Mutational study of a minibinder against a cyanobacterial PAS domain-containing protein

The target was a PAS domain-containing protein from Cyanobacteriota.

Target sequence: MENFKQTQAVIEEIERPVRAIFNQTFEFIALMELDGVLIDINQTALDFGGLTSNDVVGLPLWEASWWKISKATPTKIREAIATAASGELVANQVDILGAGNTIATLDFTIRPIKNRSQRIVLLVFKGRDLTKTK

Starting minibinder sequence: MEEEEEEEILILKEILRILFYTFPDAPRSKTYRRVKERVLREIRERARRRGLSEEVRKRMERLALRLLRIFALIKMLISLRRR

Structure prediction before any mutation:
Amino acid sequence: MENFKQTQAVIEEIERPVRAIFNQTFEFIALMELDGVLIDINQTALDFGGLTSNDVVGLPLWEASWWKISKATPTKIREAIATAASGELVANQVDILGAGNTIATLDFTIRPIKNRSQRIVLLVFKGRDLTKTK
Amino acid sequence: MEEEEEEEILILKEILRILFYTFPDAPRSKTYRRVKERVLREIRERARRRGLSEEVRKRMERLALRLLRIFALIKMLISLRRR
Repeated sequence: MENFKQTQAVIEEIERPVRAIFNQTFEFIALMELDGVLIDINQTALDFGGLTSNDVVGLPLWEASWWKISKATPTKIREAIATAASGELVANQVDILGAGNTIATLDFTIRPIKNRSQRIVLLVFKGRDLTKTK
Repeated sequence: MEEEEEEEILILKEILRILFYTFPDAPRSKTYRRVKERVLREIRERARRRGLSEEVRKRMERLALRLLRIFALIKMLISLRRR
């Protein structure tokens, strides 16, 4: 009982600074499996969408509310993810939907992460909100 | 209860060892999903062999998945800094 609580506390102390770095940027950052299923997403993206981590982690990125601004947008994201999973850097722009039906234009990349054997093991989505850069 | 917690710590120590020695080397497994499936399988098998309660097993799974996510996040951050 006490050892288990101490283990949880150590894990929290390790996670806290890593999480802080992940959340310090004004960019949207999401970490995904190769099929687009979300592993993690930073607070900047969650706040814009009015979402919590539990709303989106474990689901494909394109199913989330950010992309429901048009019927075509989820397909565009799904195809971009497939392209990145094949090894290509994807860069494009897309309008996204946020909390309270706010709209932003996102300049995004999807980049594969490779292991030492040059195999793709993860995907990173990064998005810069062009609306806020005025 | 205390013996069950001691077994839990031993299993978590083994899972942590797998994560630290395997994942930072960019695991020869191809995907996060395969590493996750391996970790969960190891927890389930070890908990079954030691007769641990379902509550303890589920708690171990949650902790291991949290650790795996932290490692994946660290790998992402390192990859981003190389650019």

All structures and binding outcomes described here were computed, and none was measured.

The first trial introduced E5→D, E6→R and I9→G into the binder. E5 had hydrogen-bonded to the backbone of target M1, I9 had rested against target N3, and E6 had no stable partner. Predicted binding after these mutations was stronger, and the variant became the incumbent. D5 kept the hydrogen bond, neither R6 nor G9 held a contact, and binder L63 gained target T7. Smaller side chains may have let the target's N-terminus settle closer.

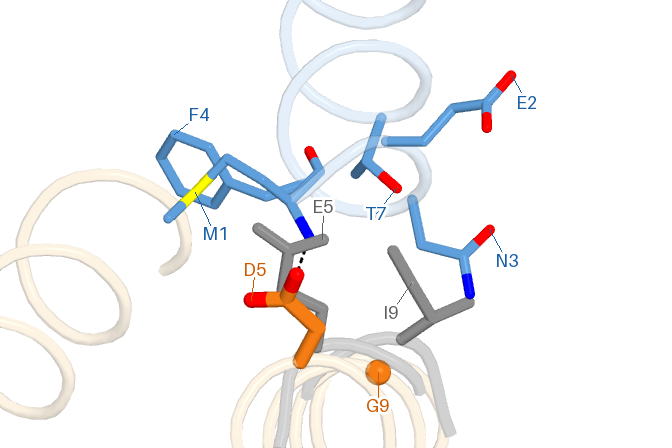
E5→D and I9→G near target M1, N3 and F4, with old side chains in gray, new ones in orange and target residues in blue. Each close-up shows one of several predicted models, with close polar atoms joined by dashes; the discussion ignores those that don't recur across predictions.

The second trial combined D5→S, R33→E and R59→Q. Besides the bond from D5 to target M1, this involved the salt bridges from R33 to target E33 and D35, and the packing of R59 on target F4. The predicted effect was a probable impairment. Q59 still reached F4, but S5 lost its contact, and the binder's new glutamate faced the target's E33. Repulsion in place of attraction plausibly contributed.

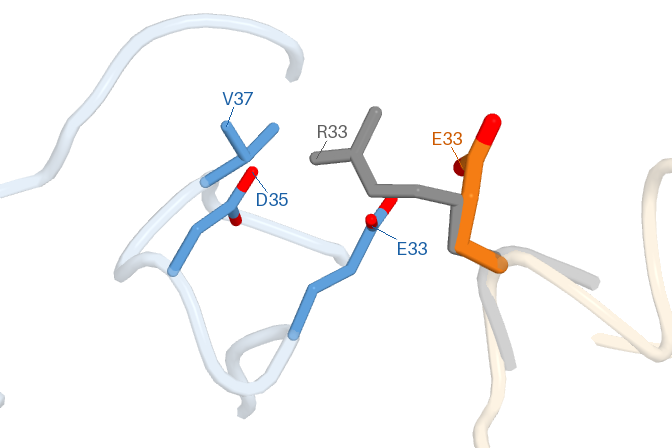
R33→E beside target E33 and D35.

Next came R33→N, L63→I and R66→M. R33 had paired with the target's E33 and D35, L63 had covered its F4, T7, Q8 and I11, and R66 had bridged to its E12 and E15. Computed affinity relative to the incumbent fell sharply. I63 retained most of the leucine's contacts, whereas N33 and M66 packed without forming salt bridges. Neutralizing the arginines at both acidic patches was the likeliest cause.

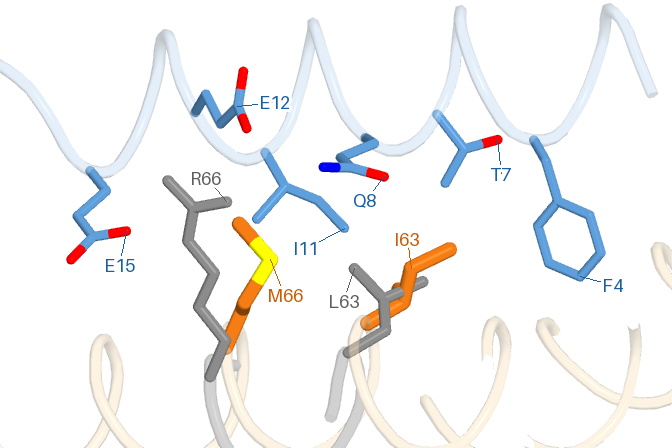
L63→I and R66→M against target F4, I11, E12 and E15.

The fourth trial tested R59→H, L73→A and S79→P. On the target, R59 had touched F4, L73 had lain against V18, F22 and D40, and S79 had met I113. Binding was predicted to be much weaker, and no reliable complex emerged. Alanine would leave a hydrophobic site underfilled, and proline would probably distort the binder's third helix; either might have sufficed.

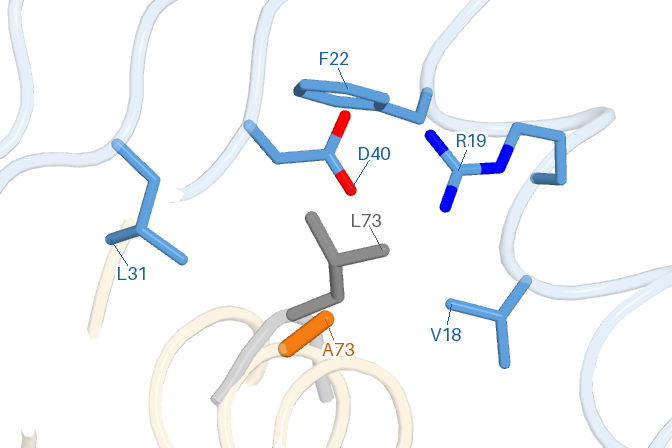
L73→A near target V18, F22 and D40, with the variant superimposed on the incumbent's pose.

The fifth trial made E8→M, L63→A and I78→E. E8 and L63 had shared target F4, with L63 extending to T7, Q8 and I11, while I78 had no steady contact. The model indicated a probable improvement, and all three were carried forward. M8 and A63 both touched F4, E78 stayed free, and binder D5 gained hydrogen bonds to target N3 and F4. Methionine may have suited the aromatic ring better than glutamate, with alanine making room.

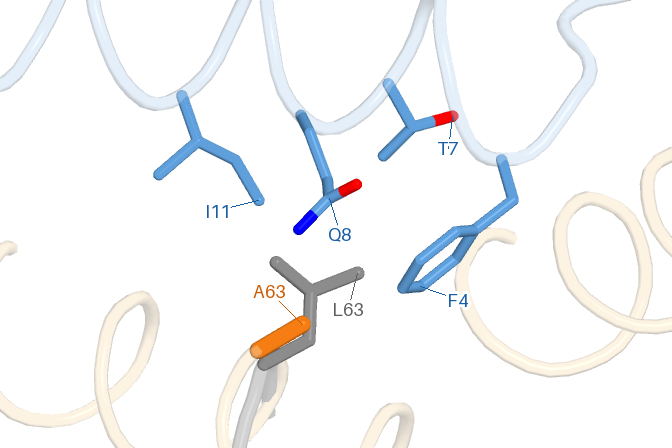
L63→A facing target F4, T7, Q8 and I11.

In the sixth trial, A26→S, L67→A and I70→L were applied. A26 had lacked a partner, L67 had packed on target I11, and I70 on target E15. Predicted affinity rose, making this the new incumbent. S26 only grazed target N115 and S117, and A67 only grazed I11, but L70 spread across target I14, E15 and V18. That broader hydrophobic contact offered a plausible explanation, although no mutation was tested alone.

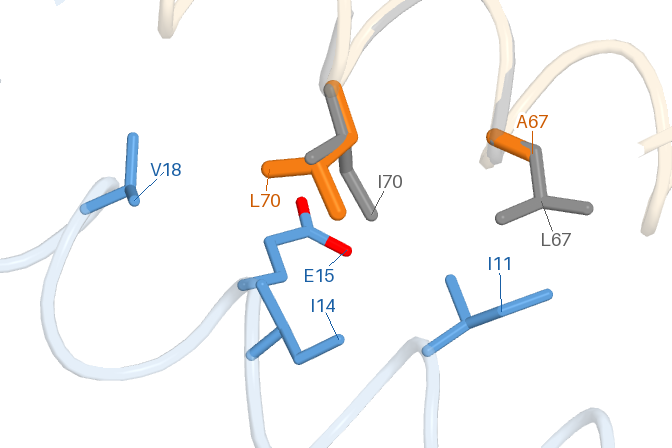
I70→L and L67→A along target I11, I14, E15 and V18.

The seventh trial brought together L12→A, R69→K and L73→K. L12 had packed on target F4 and T7, R69 had lain on target I39 and bridged to D40, and L73 had occupied the site at target V18 and F22. Modelled binding was far weaker, with no dependable pose. K69 conserved a charge, so suspicion fell more on the shortened residue 12 and on a lysine placed among hydrophobic side chains.

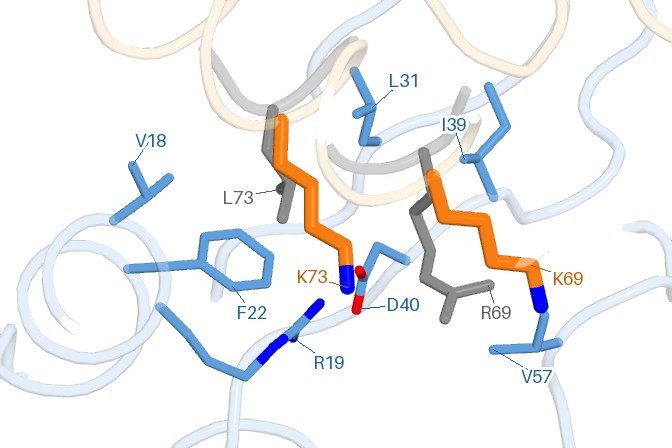
L73→K and R69→K near target V18, F22, I39 and D40, overlaid on the incumbent's pose.

The eighth trial comprised D5→S, L12→Y and R33→K. D5 had hydrogen-bonded along target N3 to K5, L12 had touched target F4 and T7, and R33 had bridged to target E33 and D35. The prediction was a probable impairment. S5 shifted to target M1, Y12 added a hydrogen bond to target Q8, and K33 bridged only to D35, while binder K36 took up E33. The new bonds apparently did not compensate for those lost.

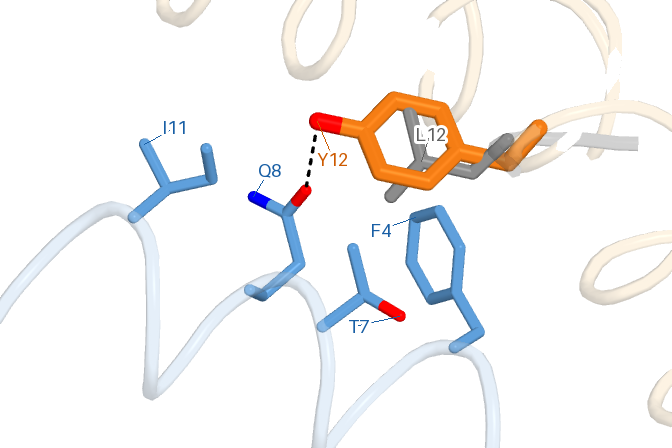
L12→Y beside target F4, T7 and Q8.

The ninth trial paired A67→G with L70→H. A67 had skimmed target I11, and L70 had covered target I14, E15 and V18. Expected affinity dropped steeply, and the binder could not be placed with confidence. Glycine tends to destabilize a helix, and a polar imidazole was probably a poor substitute for leucine on this largely hydrophobic surface.

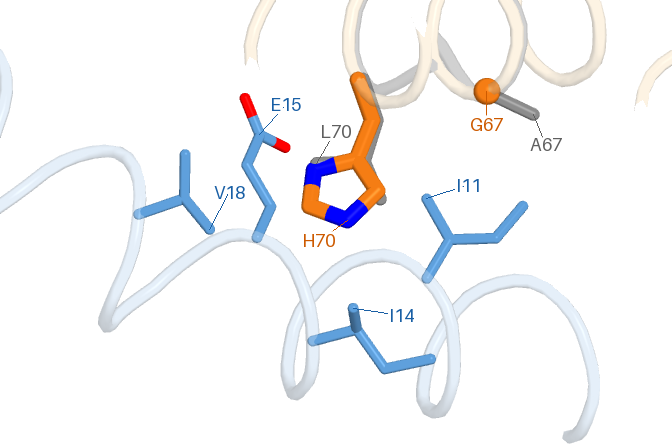
L70→H and A67→G near target I11, I14 and V18.

The tenth trial introduced P27→Y, L73→Q and L77→F. P27 had brushed target S117, L73 had contacted target V18, F22 and D40, and L77 had rested on target V18 and I21. Predicted binding was much weaker. Y27 remained peripheral, and Q73 hydrogen-bonded to D40 but left F22, which F77 now reached. Binder A72 and I74 also lost their packing, suggesting that a polar residue or an added ring had unsettled the helix's fit.

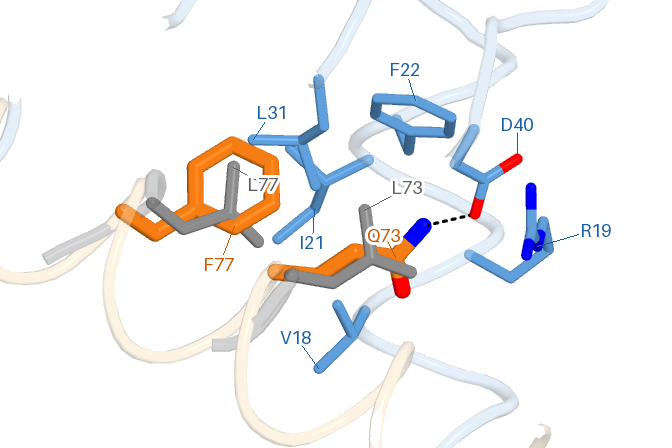
L73→Q and L77→F around target V18, I21, F22 and D40.

Trial eleven substituted aromatics through L70→Y, M76→Y and L77→W. L70 and L77 had lined the target helix from I14 to I21, and M76 had sat among target F22, I29, L31, I113 and V124. The computed result was a probable impairment, and a large one, with no credible docking arrangement. The rigid rings were presumably too bulky for sites that aliphatic chains already filled.

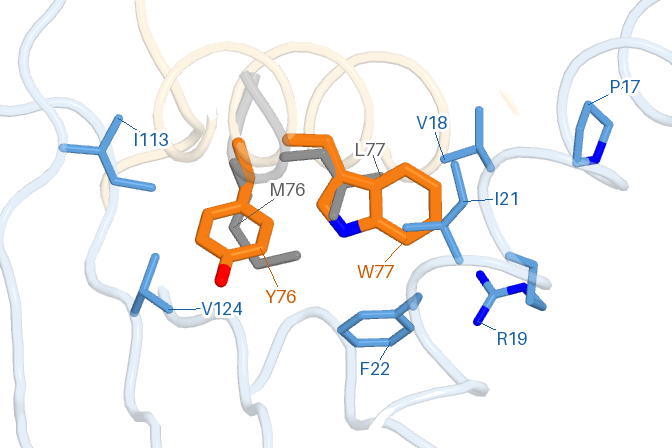
M76→Y and L77→W near target I21, F22, I113 and V124, superimposed on the incumbent's pose.

Trial twelve made S26→L and A63→G. S26 had lightly touched target N115 and S117, and A63 had packed on target F4 and Q8. Predicted affinity fell markedly. L26 gained target V121 and a backbone hydrogen bond to N115, but G63 lost F4, and binder A72 lost target L122. Although alanine had been accommodated at 63, glycine may have removed both a useful methyl group and helical stability.

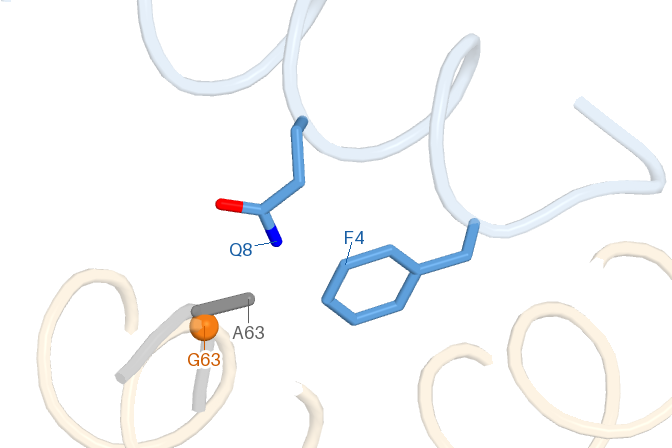
A63→G opposite target F4 and Q8.

Trial thirteen combined M60→W, R66→K and M76→E. M60 had touched target F4, R66 had bridged to target E12 and E15, and M76 had filled the pocket between target F22 and the strands. Binding was computed to be far weaker, and no trustworthy pose was found. Burying a carboxylate in that hydrophobic pocket seemed the most costly change, though the other mutations could have contributed.

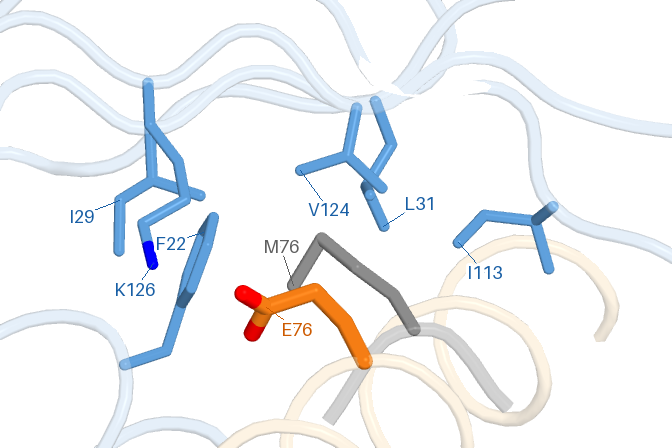
M76→E among target F22, I29, L31, I113 and V124.

Trial fourteen tested R6→M, K30→G and S79→Y. R6 and K30 had made only glancing contact with target N3 and V121, respectively, and S79 had packed on target I113. The prediction was a probable wash, so the incumbent stood. M6 packed on target M1 and N3, G30 remained marginal, and Y79 added target R111. These positions appeared tolerant, unless gains and losses had cancelled.

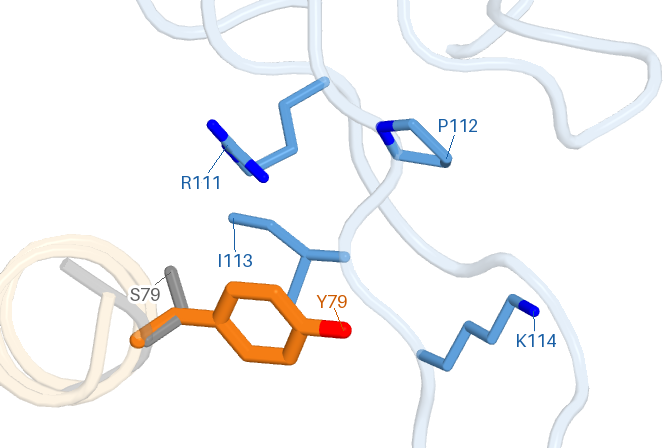
S79→Y beside target R111 and I113.

Trial fifteen involved L12→I, R66→M and L77→V. L12 had met target F4 and T7, R66 had packed on target I11 while bridging to E12 and E15, and L77 had spanned target V18 and I21. Modelled affinity fell. The binder's I12 preserved the leucine's contacts, but M66 kept only I11 and V77 only I21. Lost charge pairing and a shorter hydrophobic reach probably accounted for the decline.

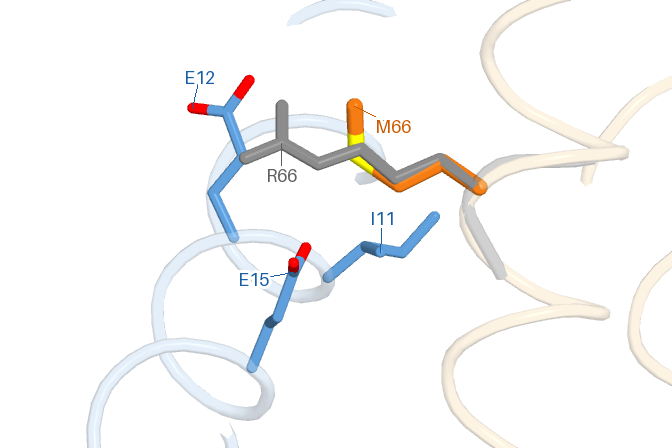
R66→M facing target I11, E12 and E15.

Trial sixteen paired K13→Q with M60→I. K13 had packed on target E2 and hydrogen-bonded to its backbone, and M60 had lain against target F4. Predicted binding was stronger, and both mutations entered the incumbent. Q13 stayed against E2 and hydrogen-bonded to the backbone of target M1 and to T7, while I60 drew back from F4. The amide, which both donates and accepts hydrogen bonds, may have secured the target's N-terminus.

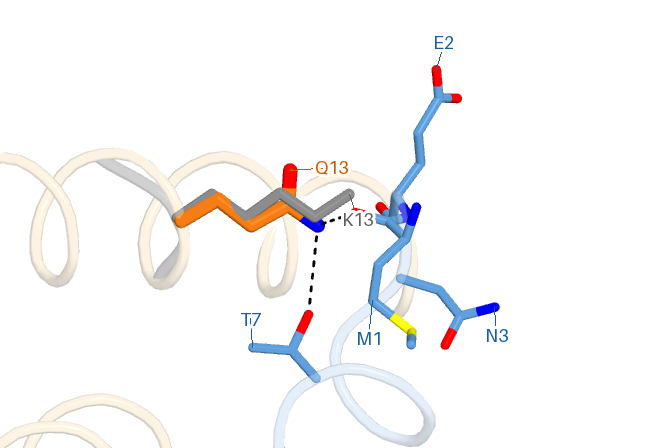
K13→Q among target M1, E2 and T7.

Trial seventeen applied L12→A, F23→L and V39→I. L12 had packed on target F4 and T7 and F23 on target L122, whereas V39 had no lasting target contact. The model pointed to a probable and severe impairment, yielding no convincing complex. As in trial seven, alanine at 12 may have left a gap beside F4, although the other mutations might have disturbed the binder's own fold.

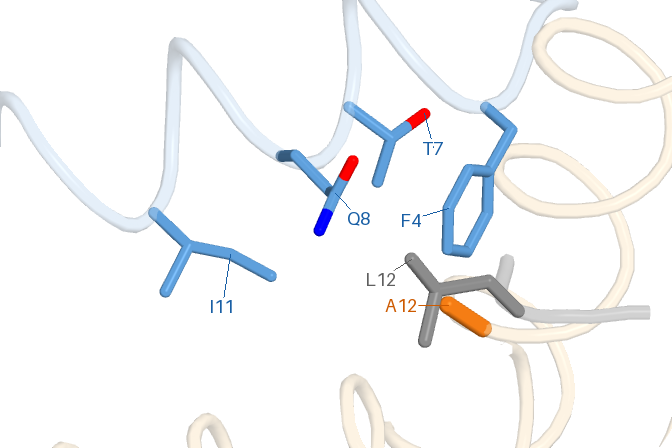
L12→A near target F4 and T7, overlaid on the incumbent's pose.

Trial eighteen made L16→H, Y32→F and R66→H. L16 had touched target I11, Y32 had rested on target E33, I39 and L122, and R66 had paired with target E12 and E15. Computed affinity declined sharply. H16 and F32 kept the same partners, but H66 engaged only E15, through packing and a hydrogen bond. A short, mostly neutral histidine probably could not replace the salt bridges, and H16 also brought polarity against I11.

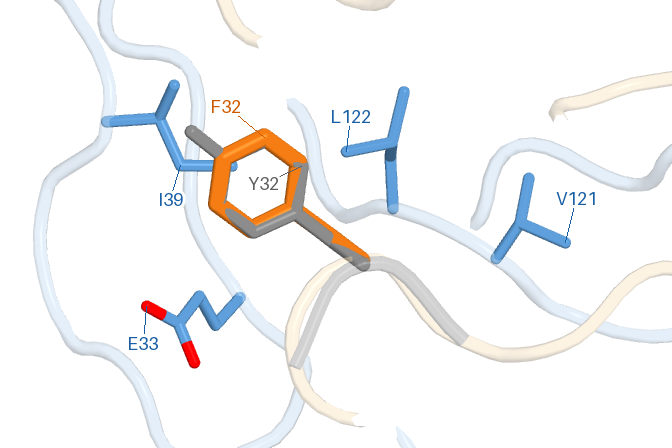
Y32→F against target E33, I39 and L122.

Trial nineteen combined R33→L, R59→M and A72→R. R33 had bridged to target E33 and D35, R59 had skimmed target F4, and A72 had packed on target L122. Predicted binding was much weaker. L33 scarcely reached E33, while M59 packed on F4 and R72 on L122. Binder F23 lost L122, and P24 and D25 lost hydrogen bonds to target N115 and R116. The bulky arginine may have displaced this binder loop, compounding the loss of salt bridges.

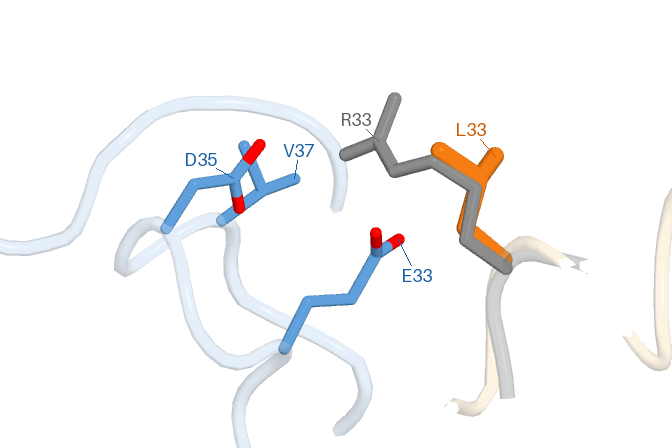
R33→L beside target E33 and D35.

The best design was therefore that of trial sixteen, with far stronger predicted binding than the start and a confidently modelled interface. It carried E5→D, E6→R, E8→M, I9→G, K13→Q, A26→S, M60→I, L63→A, L67→A, I70→L and I78→E.

Final sequence: MEEEDREMGLILQEILRILFYTFPDSPRSKTYRRVKERVLREIRERARRRGLSEEVRKRIERAALRALRLFALIKMLESLRRR

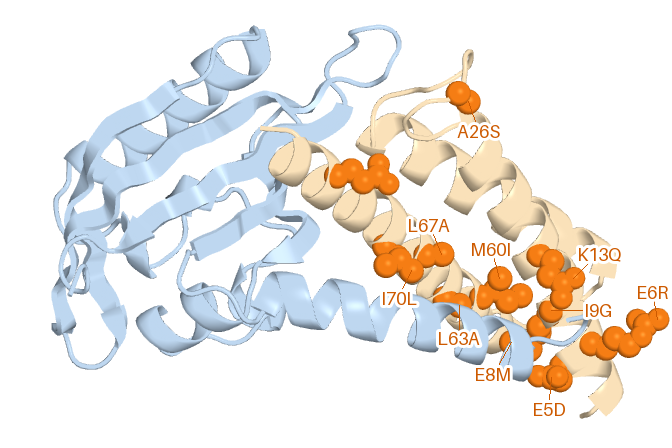
The final complex, with the target in pale blue, the binder in pale orange and side chains differing from the start as orange spheres.

Because mutations were always made in groups, the preference at any single position remained an inference. The predictions favored a core of medium-sized hydrophobic side chains on the binder's third helix: L70, L73 and L77 along target I14, V18, I21 and F22, and M76 in the pocket formed by target F22, I29, L31, I113 and V124. They also favored retaining R33 opposite target E33 and D35, and R66 opposite target E12 and E15, since every variant replacing either arginine fared worse, even with lysine. Binder R69 supplied a further salt bridge to target D40.

At the target's N-terminus, the predictions favored hydrogen bonding from binder D5 and Q13, with M8, L12 and a small A63 around target F4. Binder positions 6, 30 and 79 appeared more permissive, proline at 79 excepted. The changes to avoid, on this computed evidence, were polar, aromatic or undersized residues in the hydrophobic core, loss of the arginines facing acidic patches, alanine at 12, a bulky residue at 72, and glycine or proline within the third helix.